# Reading the interface between a minibinder and thiol peroxidase

The binder studied here, a helical protein of 79 residues, covered a surface of thiol peroxidase made largely of loops, with strand and helix residues alongside. Exposed phenylalanines, leucines and prolines lay there among charged side chains and open backbone groups.

Target sequence: MSQTVHFQGNPVTVANSIPQAGSKAQTFTLVAKDLSDVTLGQFAGKRKVLNIFPSIDTGVCAASVRKFNQLATEIDNTVVLCISADLPFAQSRFCGAEGLNNVITLSTFRNAEFLQAYGVAIADGPLKGLAARAVVVIDENDNVIFSQLVDEITTEPDYEAALAVLKA

Starting binder sequence: GSPVERELLRLARLAMRPHFQWIRAIDRGASLATLGRYRDLYVANMEIYMRFARRHGVTEREMYGALEEALDEKKAEFS

Predicted starting complex, target first:
């Protein structure tokens, strides 16, 4: 199964399907800035926002991290996980330089299976091997309550829609 | 440093050069062909880097550190 999104208006193939609202969130293991493994289960009892993007080194990805860092201050009992294939040091340097202390960066570097499992693996084109742009919101019991696979990778996700499910 | 450390950094530089070129090409709105060429070079060189690191028992911290140093060098050259 595959999905089609766009990069600068050009079709891009994304493997599998992102999780849909109403489904149970599939577990994962990703790499934190200190190089430790972090699992979905470590956030049990909290709501999780997965802010998924191709690379922190691009302007739109950086904007999404800044925006979610700000939004994290407006919502209770919620962690924001900024997920990309960047190396953990690149993620940490960006957040440190920008003063972004309200998000957790996680890397798929040694856990690329996450990209397939969450239906965000870019399969062709100049972004091959990176994550597509997506937002997945998971509730306190690990149920998916919102997901968006962004059609044009260079555009920002729907922050208002994601926030709306968290304010309910 | 040791011969392994020197080769690790050399391979990291080979991977990070096309990665940095890719970053800049995105910022300037370069063609898909240009972006694809840099991405392909990055992927190929990164595969060589990772195989070398694994063969010689390089720790993840050492591996990440070399890549970070190589990328920082490229950013400094163009600042």
């Amino acid at each position: 199964m595959s999905q089609t999104v766009h990069f600068q208006g050009n079709p891009v193939t994304v493997a599998n399907s992102i999780p849909q609202a109403g489904s149970k969130a599939q577990t994962f293991t990703l790499v934190a800035k200190d190089l430790s493994d972090v699992t979905l289960g470590q956030f049990a009892g909290k709501r999780k926002v997965l802010n998924i993007f191709p690379s922190i080194d691009t302007g739109v990805c950086a904007a999404s991290v800044r925006k979610f860092n700000q939004l994290a201050t407006e919502i209770d009992n919620t962690v924001v996980l900024c997920i990309s294939a960047d190396l953990p040091f690149a993620q940490s340097r960006f957040c440190g330089a920008e003063g972004l202390n309200n998000v957790i960066t996680l890397s798929t570097f040694r856990n690329a299976e996450f990209l397939q499992a969450y239906g965000v693996a870019i399969a062709d084109g100049p972004l091959k091997g990176l994550a597509a742009r997506a937002v997945v919101v998971i509730d306190e019991n690990d149920n998916v309550i919102f997901s968006q696979l962004v059609d044009e990778i260079t555009t920002e996700p729907d922050y208002e829609a994601a926030l709306a499910v968290l304010k309910a | 440093g040791s011969p392994v450390e020197r080769e690790l950094l050399r391979l990291a530089r080979l991977a990070m050069r096309p990665h940095f070129q890719w970053i800049r090409a995105i910022d300037r709105g370069a063609s898909l062909a240009t972006l694809g060429r840099y991405r392909d070079l990055y992927v190929a060189n990164m595969e060589i880097y990772m195989r070398f690191a694994r063969r010689h028992g390089v720790t993840e911290r050492e591996m990440y550190g070399a890549l970070e140093e190589a990328l920082d060098e490229k950013k400094a050259e163009f600042s």

Each round made one or more substitutions in the template, meaning the best design up to that point. All structures and outcomes were computed, and none was measured in an assay.

## Round 1: L35I/L71Y

Leu35 in the binder's second helix became isoleucine, and Leu71 in its third became tyrosine. The starting design could not be placed reliably on the target, so neither leucine had assignable contacts. The variant was predicted to be a far stronger binder and became the template.

Ile35 lay against target Phe7 and Pro126, while Tyr71 met target Phe89 and Ala90 and hydrogen-bonded to Asp57. A ring tipped with a hydroxyl plausibly suited that mixed patch, although neither substitution was tested alone.

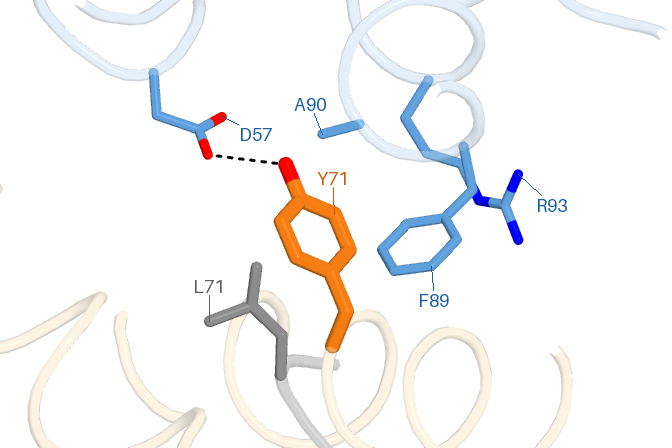
L71Y near target Asp57, Phe89, Ala90 and Arg93, with the old side chain gray, the new one orange and target residues blue. Each close-up shows one of several predicted models, with close polar atoms joined by dashes; only those that persist from model to model count as bonds in the text.

## Round 2: L32E/L67Q

Leu32, in helix 2, touched target Phe7 and Asn10; Leu67, in helix 3, touched target Leu87 and Phe89. Against the template, the variant's computed binding was far inferior.

Glu32 exchanged target Phe7 for Pro126, while Gln67 kept the same neighbors. Polar groups probably made poor covers for these hydrophobic patches, and a new salt bridge from binder Lys75 to target Asp57 did not compensate.

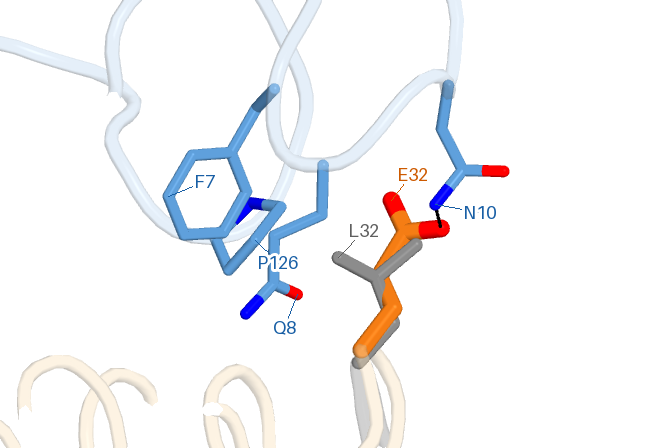
L32E beside target Phe7, Gln8, Asn10 and Pro126.

## Round 3: E68I

Glu68, in helix 3, rested against target Phe89 and formed a salt bridge with Arg93. With isoleucine there, the modelled interaction lost strength.

Ile68 still reached the phenylalanine but could not pair with the arginine, suggesting that the negative charge mattered.

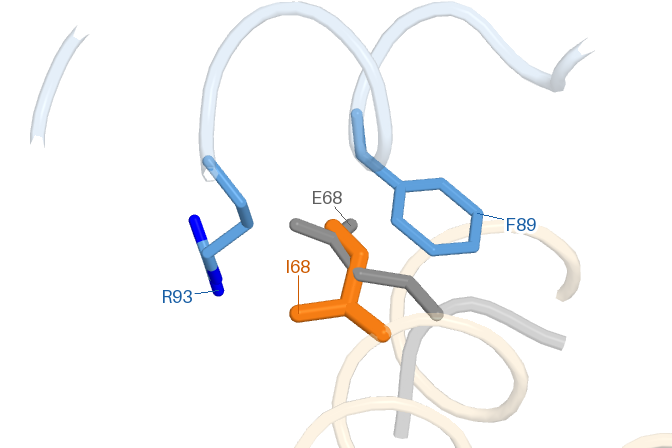
E68I with target Phe89 and Arg93.

## Round 4: R39I

Arg39, in helix 2, lay along target Pro126 and Leu130 and hydrogen-bonded to the backbone of Lys128. Given R39I, predicted binding dropped sharply.

Ile39 touched target Pro126 and Leu127, but its side chain could donate no hydrogen bond. Binder Trp22 also lost its bond to the Pro126 backbone and its contact with Leu127, so the arginine may have helped position this target loop against the binder.

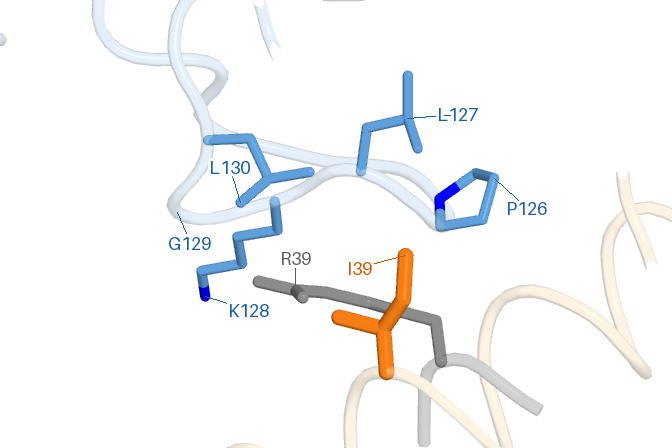
R39I along the target loop from Pro126 to Leu130.

## Round 5: I26L/G36L

Ile26, in helix 1, contacted target Phe7, and Gly36, in helix 2, only grazed target Pro126. For this pair, computed binding was lower.

Leu26 kept the phenylalanine contact and Leu36 pressed against the proline. The contacts alone did not explain the decline.

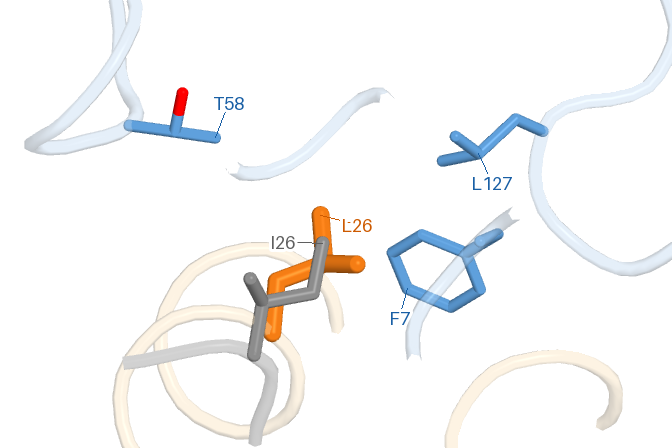
I26L, one of the paired substitutions, near target Phe7, Thr58 and Leu127.

## Round 6: I26L

Ile26, next to target Phe7, was now changed alone. With I26L in place, predicted binding stayed about level, and the template was retained.

Leucine met the same ring. This pointed to G36L as the likely liability in round 5, perhaps because a large side chain crowded the target loop where glycine had left room.

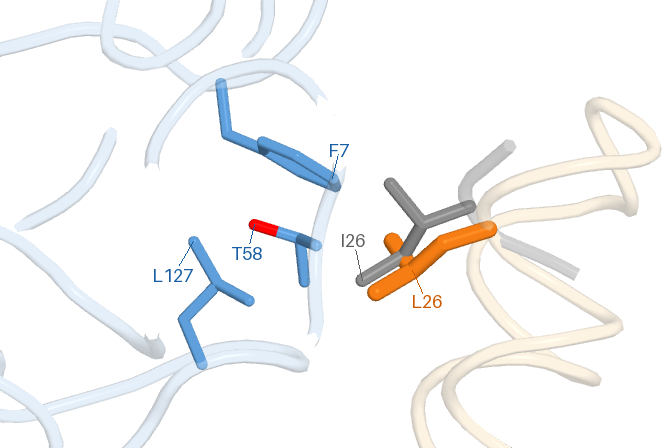
I26L alone, with target Phe7, Thr58 and Leu127.

## Round 7: R39M/L67V

These substitutions replaced Arg39, bonded to the backbone of target Lys128, and Leu67, seated on target Leu87 and Phe89. The variant was predicted to be a far weaker binder than the template.

Met39 touched only target Leu130 and Val67 only Phe89, though binder Tyr64 picked up Leu87. Methionine is long but lacks arginine's hydrogen-bond donors. That reading agreed with round 4, without excluding a cost from valine.

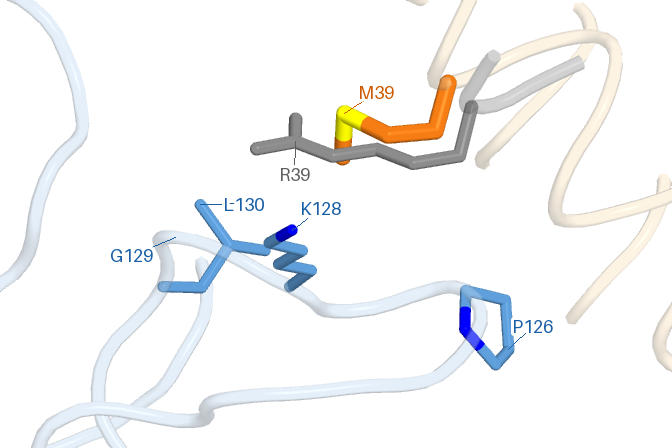
R39M near target Pro126, Lys128, Gly129 and Leu130.

## Round 8: W22I

Trp22, in helix 1, nestled among target Ser55, Leu127 and Leu130 and hydrogen-bonded to the Pro126 backbone. The variant's modelled binding proved inferior to the template's.

Ile22 made no consistent contact with the target. It apparently lacked the indole ring's reach, as well as the ring NH that can bond to a backbone carbonyl.

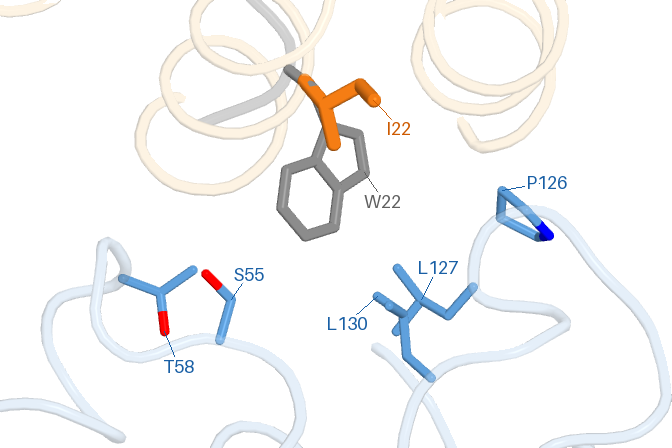
W22I among target Ser55, Thr58, Pro126, Leu127 and Leu130.

## Round 9: E60K/L67Y

In helix 3, Glu60 formed a salt bridge with target Arg110, and Leu67 covered target Leu87 and Phe89. The predicted interaction lost a great deal of strength.

Lys60 turned to target Leu35 and the Asp34 backbone, and Tyr67 met target Phe89 and Ala90. Other contacts appeared, but binder Glu68 lost target Phe89 and Arg93, and Trp22 lost its hydrogen bond. Charge repulsion from Arg110, the bulkier ring, or both may have shifted the binder.

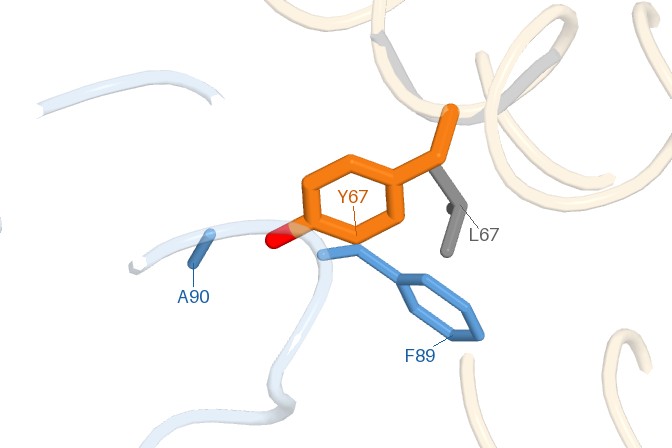
L67Y near target Phe89 and Ala90, with the old binder superimposed on the new pose.

## Round 10: L32K/L67F

Binder Leu32, beside target Phe7 and Asn10, became lysine, while Leu67, beside target Leu87 and Phe89, became phenylalanine. Computed binding dropped steeply.

The variant had no dependable placement from which to read contacts. Charge at position 32 and an aromatic ring at 67 each echoed an earlier loss, but their effects could not be separated.

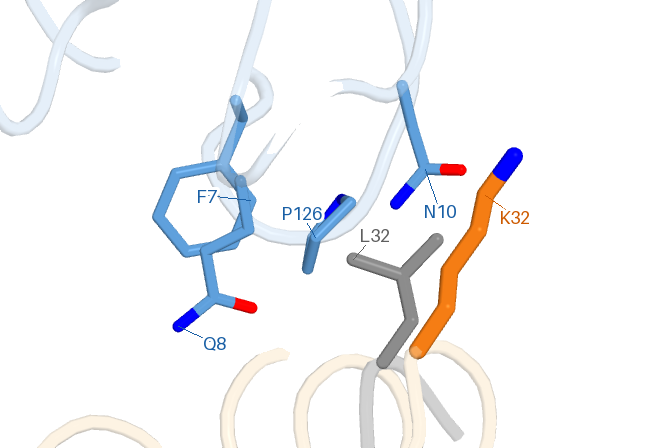
L32K with target Phe7, Gln8, Asn10 and Pro126.

## Round 11: E60Q/Y64I

Glu60 paired with target Arg110. One turn along, Tyr64 touched target Leu35, Pro88, Phe89 and Phe109 and bonded to the Phe89 backbone. For E60Q/Y64I, predicted binding was roughly steady, and neither substitution was kept.

Gln60 hydrogen-bonded to the arginine, Ile64 retained the hydrophobic neighbors except the proline, and binder Asp27 gained a bond to the backbone of target Gly59. Both the salt bridge and the tyrosine's hydrogen bond seemed replaceable.

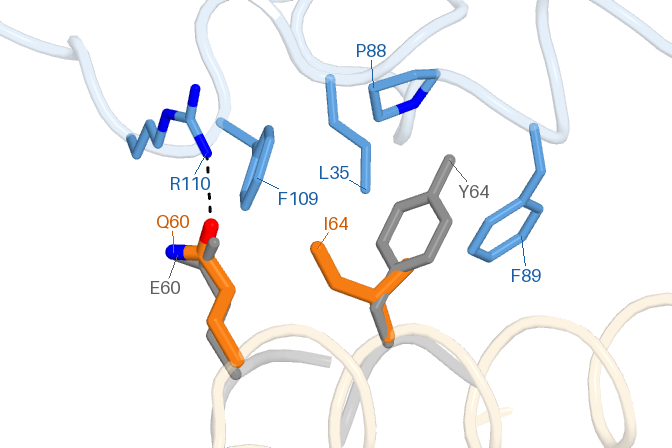
E60Q/Y64I with target Leu35, Pro88, Phe89, Phe109 and Arg110.

## Round 12: I23M

Ile23, in helix 1, touched only target Asp57. With I23M in place, predicted binding rose, and this variant became the template.

Met23 extended across target Ser55, Asp57 and Thr58. Binder Ile26 and Asp27 now reached Thr58 too, and Ile26 met target Leu127, although Trp22 lost target Ser55 and Arg39 lost Leu130. The flexible, unbranched methionine probably let helix 1 settle more snugly against the loop.

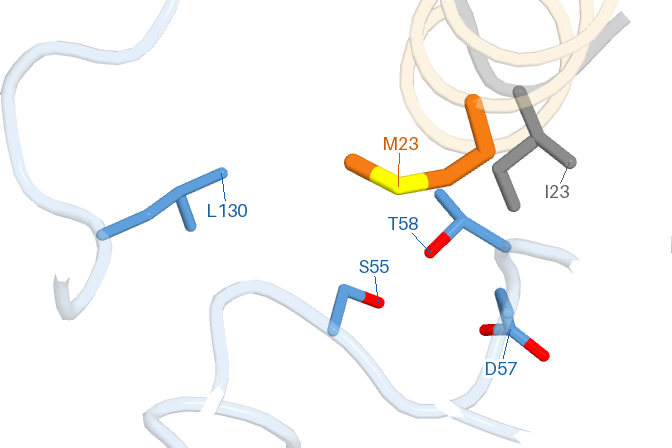
I23M beside target Ser55, Asp57, Thr58 and Leu130.

## Round 13: L67A

Binder Leu67, still against target Leu87 and Phe89, was trimmed to alanine. The variant was essentially no different from the template in predicted binding and was not adopted.

Ala67 retained only Phe89, so leucine's bulk seemed unnecessary. Although the template had since changed, this made R39M the likelier cause of the loss in round 7.

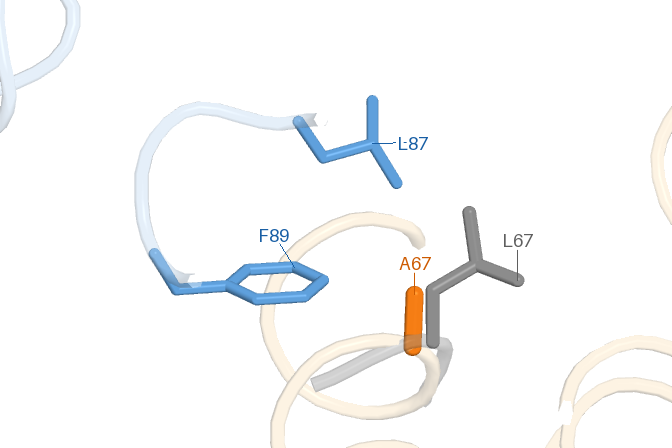
L67A with target Leu87 and Phe89.

## Round 14: L32F/E60W

Leu32 now contacted target Phe7, Asn10 and Pro126, and Glu60 still paired with target Arg110. The variant's computed binding was practically indistinguishable from that of the template, which stayed in place.

Phe32 kept leucine's partners, while Trp60 traded the salt bridge for contact with target Leu35. Position 32 appeared to accept a larger side chain that remained hydrophobic.

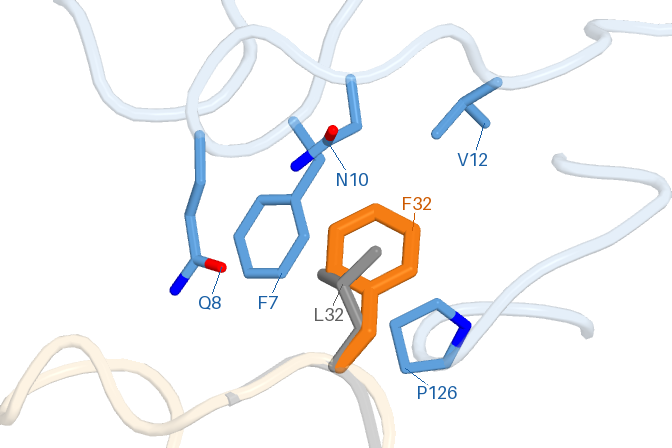
L32F among target Phe7, Gln8, Asn10, Val12 and Pro126.

## Round 15: A30Q

Ala30, in a binder loop, hydrogen-bonded through its backbone to target Gln8. The modelled interaction kept about the same strength, and the substitution was set aside.

Gln30 made the same bond, which needed no particular side chain.

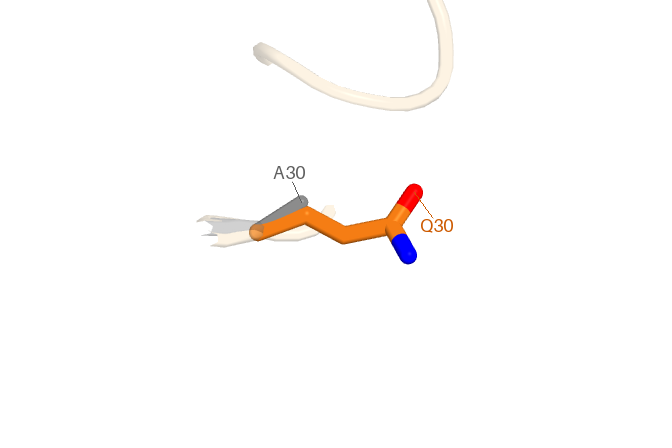
A30Q, with no target residue near enough to draw.

## Round 16: I26V

Ile26 sat against target Phe7, Thr58 and Leu127. Given I26V, predicted binding stayed about level, leaving the template unchanged.

The shorter valine lost Leu127 but held the others. As with leucine in round 6, an aliphatic contact with Phe7 seemed sufficient.

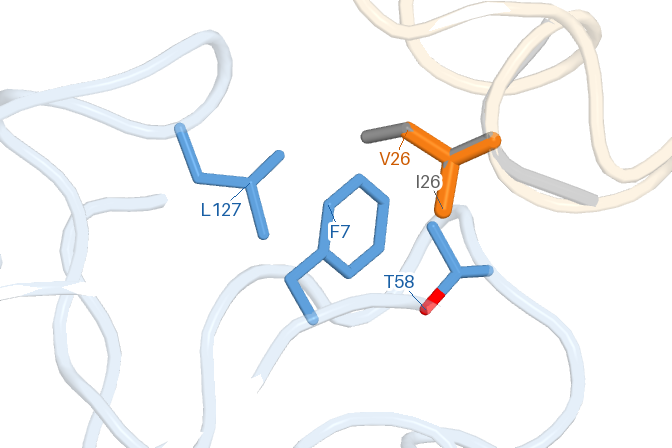
I26V near target Phe7, Thr58 and Leu127.

## Round 17: Y64M

Tyr64 lay against target Leu35, Pro88 and Phe89 and bonded to the Phe89 backbone. For Y64M, computed binding was roughly steady, and tyrosine was retained.

Met64 contacted target Leu35, Leu87 and Phe109, and binder Phe20 reached target Asp57. This broad hydrophobic patch apparently accommodated several shapes.

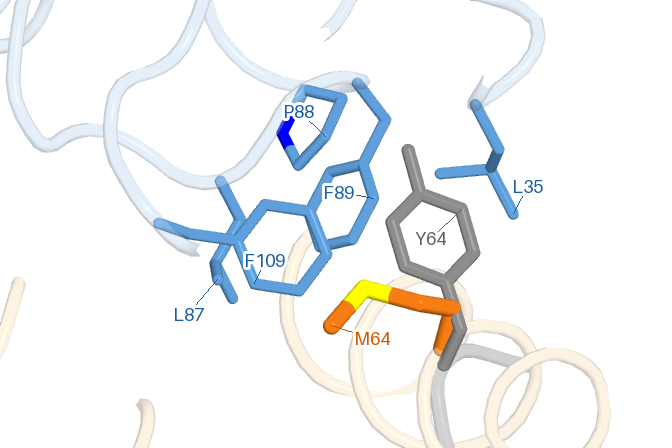
Y64M among target Leu35, Leu87, Pro88, Phe89 and Phe109.

## What the target wants from a binder

The best design came from round 12 and carried I23M/L35I/L71Y. It had a confidently modelled interface and was predicted to bind far better than the start.

Final binder sequence: GSPVERELLRLARLAMRPHFQWMRAIDRGASLATIGRYRDLYVANMEIYMRFARRHGVTEREMYGALEEAYDEKKAEFS

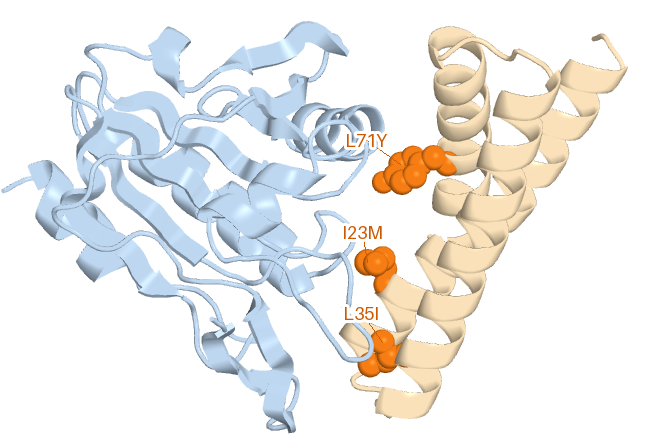
The final complex, with the target pale blue, the binder pale orange and side chains differing from the start as orange spheres.

The predictions favored Trp22 and Arg39 on the binder, large side chains that both covered the target's Pro126 to Leu130 loop and hydrogen-bonded to its backbone. They also favored flexible Met23 against target Ser55, Asp57 and Thr58, and acidic Glu68 opposite target Arg93. Ile35 and Tyr71 were supported as a pair, with the aliphatic residue at target Phe7 and Pro126 and the phenol between target Asp57 and Phe89.

Elsewhere on the binder there was latitude: leucine or valine at 26, glutamine at 30, methionine at 64 and alanine at 67. Paired substitutions also allowed phenylalanine at 32, uncharged residues at 60 and isoleucine at 64.

The predictions argued against aliphatic replacements at binder positions 22, 39 and 68, and probably against bulk at 36. Charge at 32, lysine at 60, and glutamine or an aromatic ring at 67 also deserved caution, though each appeared only alongside another substitution.